# Substitutions in a minibinder against acyl carrier protein

The target is acyl carrier protein from Bacteroidia.

Target sequence: MMNDKMIRINLYKVLRKTGVPRDRIAEDASYENDMLMDDIDMTCFLFYLETKFNLAIENEVLPRINSVQSTISYLQQRCA

Starting binder: NGPTPDRVFQQIIDLYKKNIPKVPNPDPKLVAEAEKLMKENQASKDRKEKVKIMRQIAQVLRKIFASPDFQDFFTQLFELLRQYRDARRAQ

Structure prediction before any mutation:
């Protein structure tokens, strides 16, 4: 079971592993507009995310996973 | 002057083929889906479609190789996905 602090720490690690510079990662940052992630970046990110949190993220959920804040909300829901 | 995305994708297929015999009693539905998606990726000429199929393949491979015994497989897959991204950007 993972608390909110651990969710945030692990999400930031996944984003950095995807190649997002540390100074672009913020709670209100969007993947597309603030972090400038393209479709292949998102593919790598989602694979790392699924592996780190041991989840299977359905494609219908992907529009919800568009920012750090929305991803934290999703992970809280799945990992609580 | 690195490899093409198709060449890296072939390396992902090769990694799968090397490791699938090590899975005890794999789900035949998942194996069939993975191999179908690999063929669809190779047949597609649309870059965006190939990336979507790559996402689908990664999801199925995570289900097939779910055991902790396959941590080395996923380490190698992570590296190949990174190389695939780099190859796409070089085009």

Every structure here is modelled, and every effect on binding is a computational judgment of the interface, not a measurement.

## Candidate 1

What do K48D and F78R do to the starting binder, the first working design?

Predicted binding is far weaker, and no reliable pose emerges. K48 only grazes target D39, but F78 in helix 4 lies against target K17, F47, Y48 and T51. Arginine probably suits this largely aromatic patch poorly, especially beside a lysine, while D48 may repel target D39.

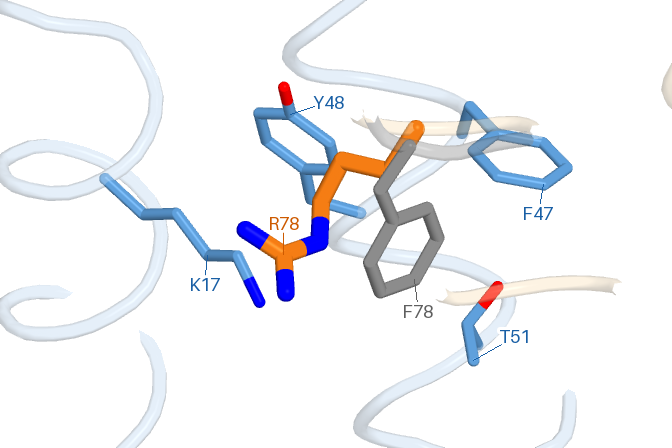
F78R overlaid on the earlier pose, with the old side chain gray, the new one orange, and target K17, F47, Y48 and T51 blue. These views use one predicted model apiece and draw its polar contacts as dashes; only those that persist from model to model count as bonds in the text.

## Candidate 2

How do Q59A and R62V, both in helix 3, fare?

Computed binding goes down sharply, leaving the binder's placement uncertain. Q59 hydrogen-bonds to target E50 and the I57 backbone. R62 covers target F47, E50 and T51 and makes several hydrogen bonds nearby. Short nonpolar side chains cannot supply those bonds, a likely reason for the drop.

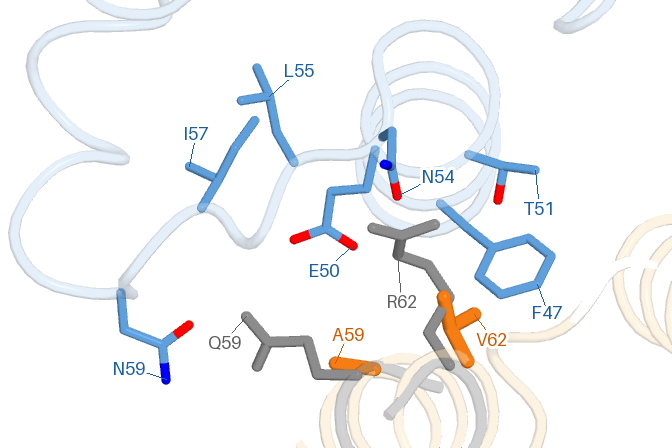
R62V and Q59A overlaid on the earlier pose, near target F47, E50, L55 and I57.

## Candidate 3

What follows from F78I with R82K?

The pair is expected to reduce affinity. I78 keeps target F47 and Y48 but loses target K17 and T51, suggesting that isoleucine covers less of the patch than a ring does. Position 82 only brushes the target with either side chain.

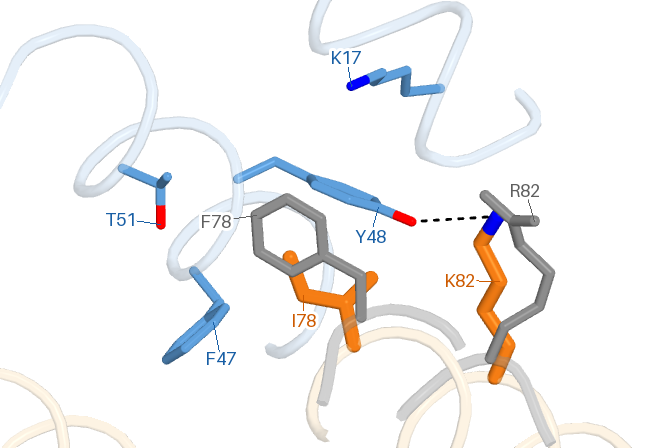
F78I and R82K beside target K17, F47, Y48 and T51.

## Candidate 4

How does helix 3 respond to R55V and A58W?

Predicted affinity is much lower, with no dependable pose. R55 rests on target L46, forms a salt bridge with target E50 and hydrogen-bonds to the target's I57 backbone. Valine can make neither polar link. Tryptophan may also be too bulky where A58 meets target F47.

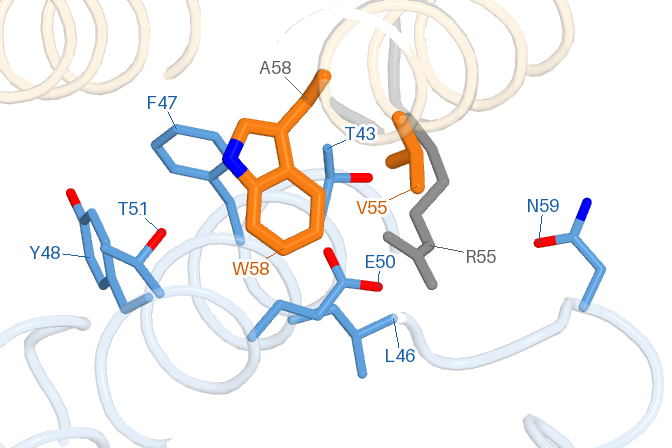
R55V and A58W overlaid on the earlier pose, near target L46, F47 and E50.

## Candidate 5

What is the effect of M54L with T75D?

These substitutions are predicted to boost binding greatly, and both enter the working design. In helix 3, position 54 trades a glancing contact with target T43 for one with target I40. Position 75 makes no lasting contact either way. Elsewhere, R85 gains a salt bridge to target D41, and F78 exchanges target T51 for C44. A subtle repositioning is possible, but the substituted residues' own contacts do not explain the gain.

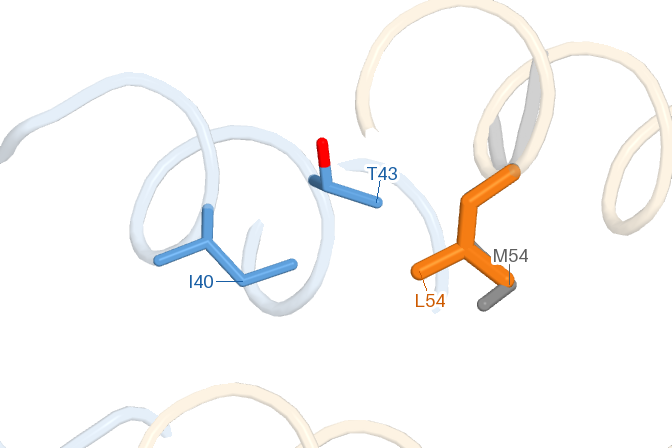
M54L beside target I40 and T43.

## Candidate 6

Where do R55H and R62K leave the design?

Computed binding goes down steeply. H55 touches target L46 and L62 but loses the links to target E50 and I57. K62 keeps the backbone hydrogen bonds while giving up target F47. Arginine's reach and multiple hydrogen-bond donors seem to matter at one or both positions.

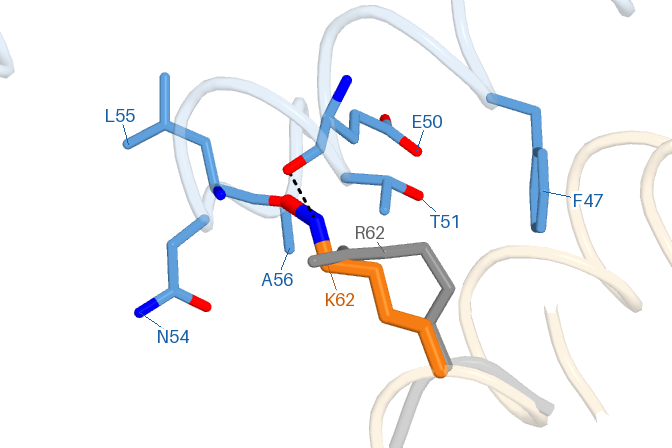
R62K beside target F47, E50 and L55.

## Candidate 7

What happens with R55P and Q71K?

Predicted binding is much weaker, and the binder adopts a different pose. P55 now meets target C44, F47 and Y48 instead of arginine's partners. Proline cannot form a salt bridge and may distort helix 3. Position 71 loses only a faint contact with target T51.

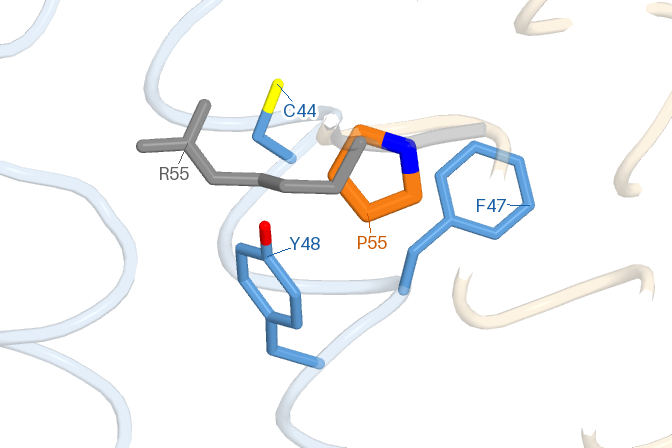
R55P near target C44, F47 and Y48, with the old binder overlaid on the new pose.

## Candidate 8

How do V51I and R85M compare with the working design?

They are expected to reduce affinity substantially. Position 51 in helix 3 moves from target D39 and I40 to T43. In helix 4, M85 lies against target I40, T43 and C44 but lacks arginine's bonds to target D41 and the T18 backbone. R55 and R62 also lose contacts, so the disturbance appears to spread.

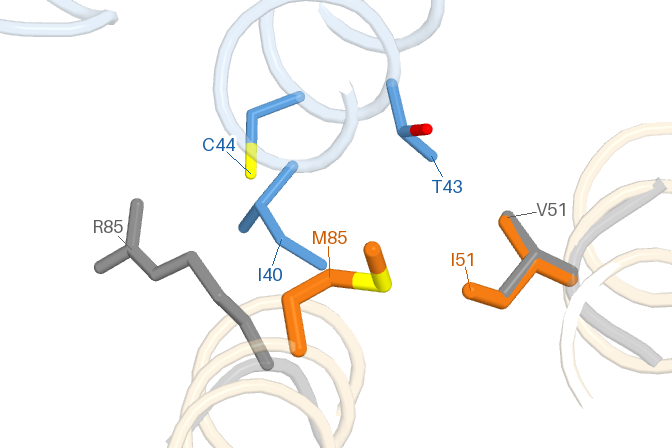
R85M and V51I near target I40, T43 and C44, with the old binder overlaid on the new pose.

## Candidate 9

What comes of R85Q with R89K?

Predicted affinity is lower. Q85 still bonds to the target's T18 backbone, but its link to target D41 is now a hydrogen bond without charge pairing. K89 keeps the salt bridge to target D41 and loses the one to target D38. This acidic patch seems to prefer arginine.

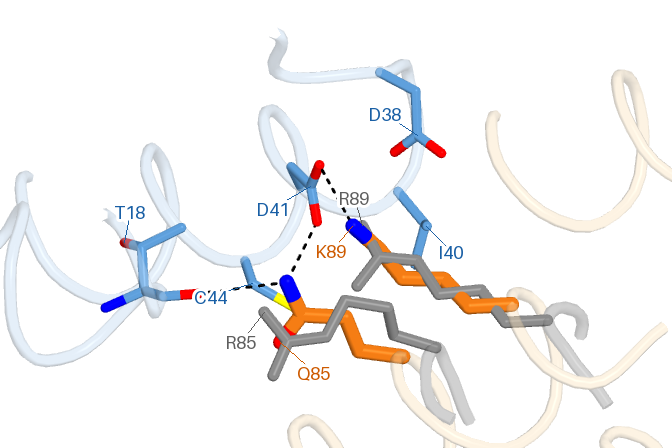
R85Q and R89K beside target T18, D38 and D41.

## Candidate 10

What do L77F and R88L do in helix 4?

Computed binding goes up, and both join the working design. Position 77 touches target F47 before and after. L88 settles against target I40, whereas R88 has no stable partner, and L81 picks up target C44. The added nonpolar contact plausibly helps, though neither substitution is tested alone.

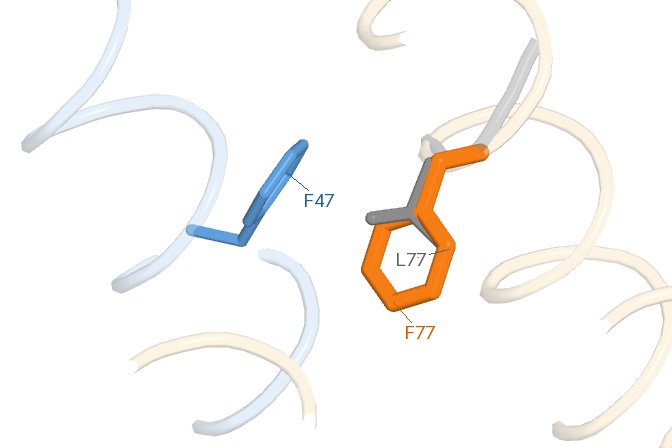
L77F beside target F47.

## Candidate 11

How does F77L fare alongside R85Y?

The combination is predicted to diminish binding greatly. L77 has no stable contact with target F47 here. Y85 lies on target I40 and C44 without the bonds to target T18 and D41. Since earlier working designs accommodate L77, losing the arginine is the likelier cause.

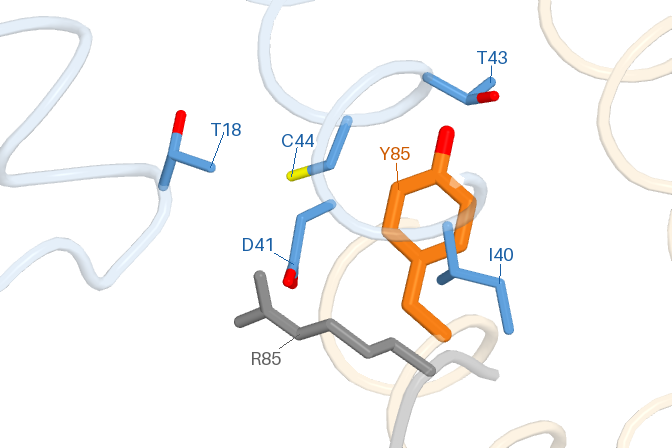
R85Y beside target T18, I40, D41 and C44.

## Candidate 12

What results from R55W plus F78R?

Predicted binding is far weaker, and the pose cannot be trusted. Tryptophan cannot replace R55's salt bridge to target E50, and arginine puts a charge where F78 covers target K17, C44, F47 and Y48. Either mismatch could be responsible.

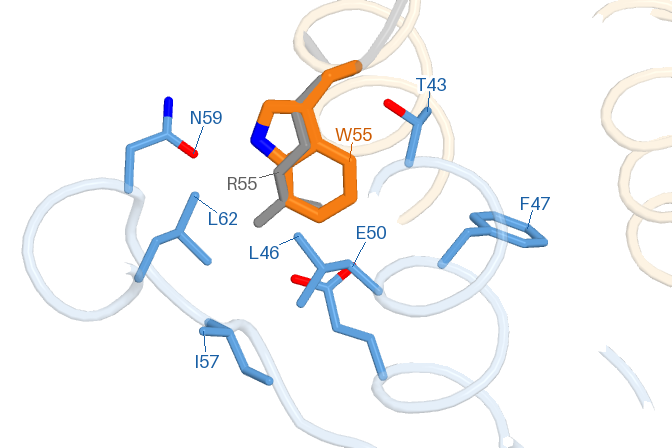
R55W overlaid on the earlier pose, near target L46, E50 and I57.

## Candidate 13

How does helix 4 take L81K and R85I?

Computed binding goes down heavily, with no credible placement on the target. L81 sits on target C44 and F47, where lysine would probably bury an unpaired charge. Isoleucine, meanwhile, has no side-chain donors to replace R85's bonds to target T18 and D41.

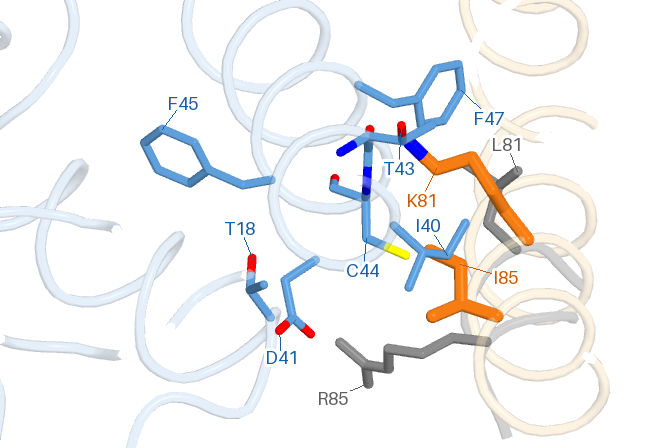
R85I and L81K overlaid on the earlier pose, near target T18, D41, C44 and F47.

## Candidate 14

What about R47N together with R85F?

Predicted affinity is far lower. In helix 3, N47 loses the salt bridges to target D38 and D39. F85 contacts target I40, T43 and C44 but no longer target T18 or D41. Nonpolar contact apparently cannot make up for removing positive charges from this acidic stretch.

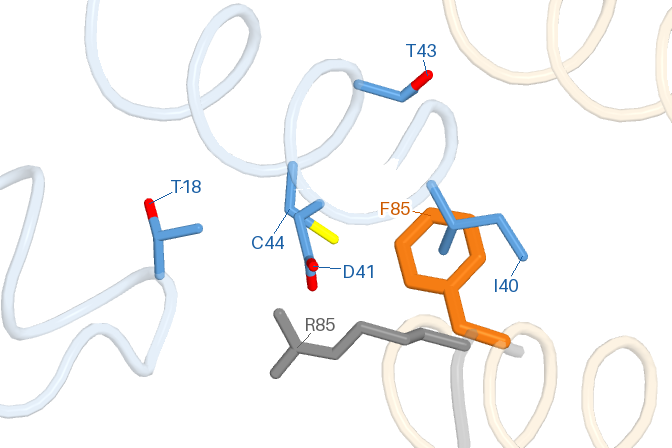
R85F beside target T18, I40, D41, T43 and C44.

## Candidate 15

What does F77L do when paired with R82L?

The pair is expected to enhance affinity and is carried into the working design. L77 keeps the contact with target F47. R82 sits near target K17, another positive charge, whereas L82 rests on target C44, so relieved repulsion and added packing may both contribute. R62 also rearranges, gaining a salt bridge to target E50.

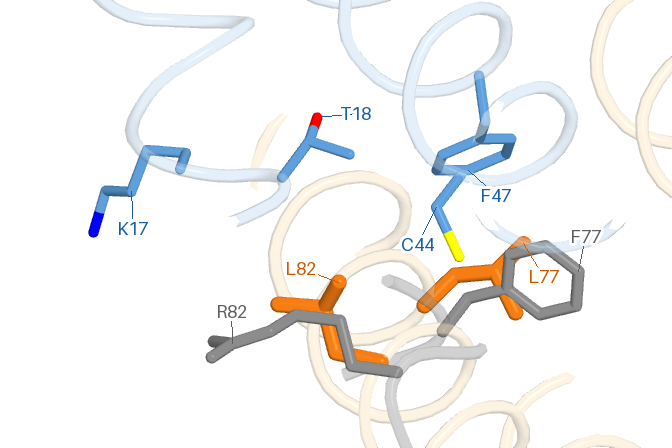
R82L and F77L beside target K17, C44 and F47.

## Candidate 16

How do R62K and L82D affect the design?

Predicted binding is weaker. K62 stays against target E50 but loses that salt bridge and the hydrogen bonds to target T51 and the F47 backbone. D82 leaves target C44 and merely skims target Y48. Both losses may count, and new packing elsewhere does not appear to offset them.

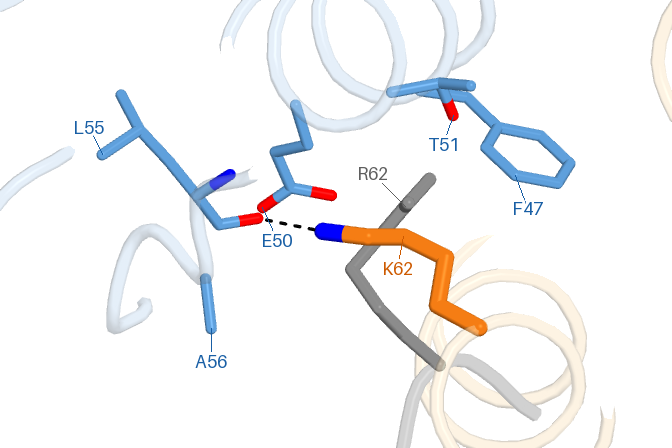
R62K beside target F47, E50, T51, L55 and A56.

## What the target wants

Candidate 15 is the best overall, with far stronger predicted binding than the start. It carries M54L, T75D, R82L and R88L.

Final binder: NGPTPDRVFQQIIDLYKKNIPKVPNPDPKLVAEAEKLMKENQASKDRKEKVKILRQIAQVLRKIFASPDFQDFFDQLFELLLQYRDALRAQ

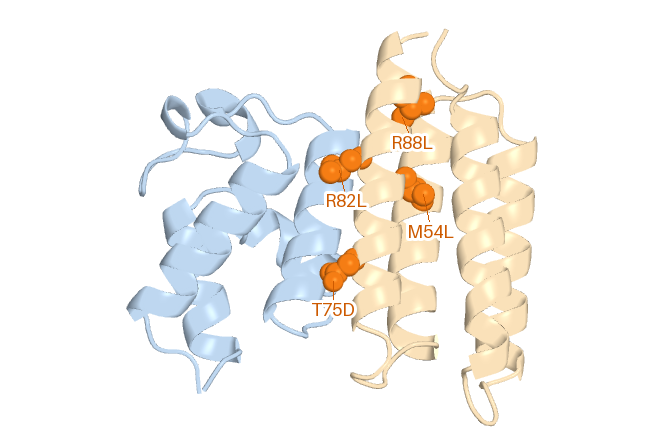
The final complex, with the target pale blue, the binder pale orange, and side chains that differ from the start as orange spheres.

The predictions favor a nonpolar center over target F47, built from the binder's small A58, aromatic F74 and F78, and aliphatic L77 and L81. Position 77 also accommodates phenylalanine. L82 extends this surface to target C44, while V51 and L88 reach target I40. L54 and D75 are favored as a pair, for reasons the contacts leave unclear.

Around that center, the predictions favor arginine: R55 and R62 at target E50, and R47, R85 and R89 along the target's acidic D38, D39 and D41. R55, R62 and R85 also bond to the target backbone, and every candidate that replaces one of them has weaker predicted binding.

Because the substitutions come in pairs, individual effects remain inferences. Still, the predictions argue against removing those arginines, putting a charge at binder positions 78, 81 or 82, shrinking F78, or adding bulk at A58.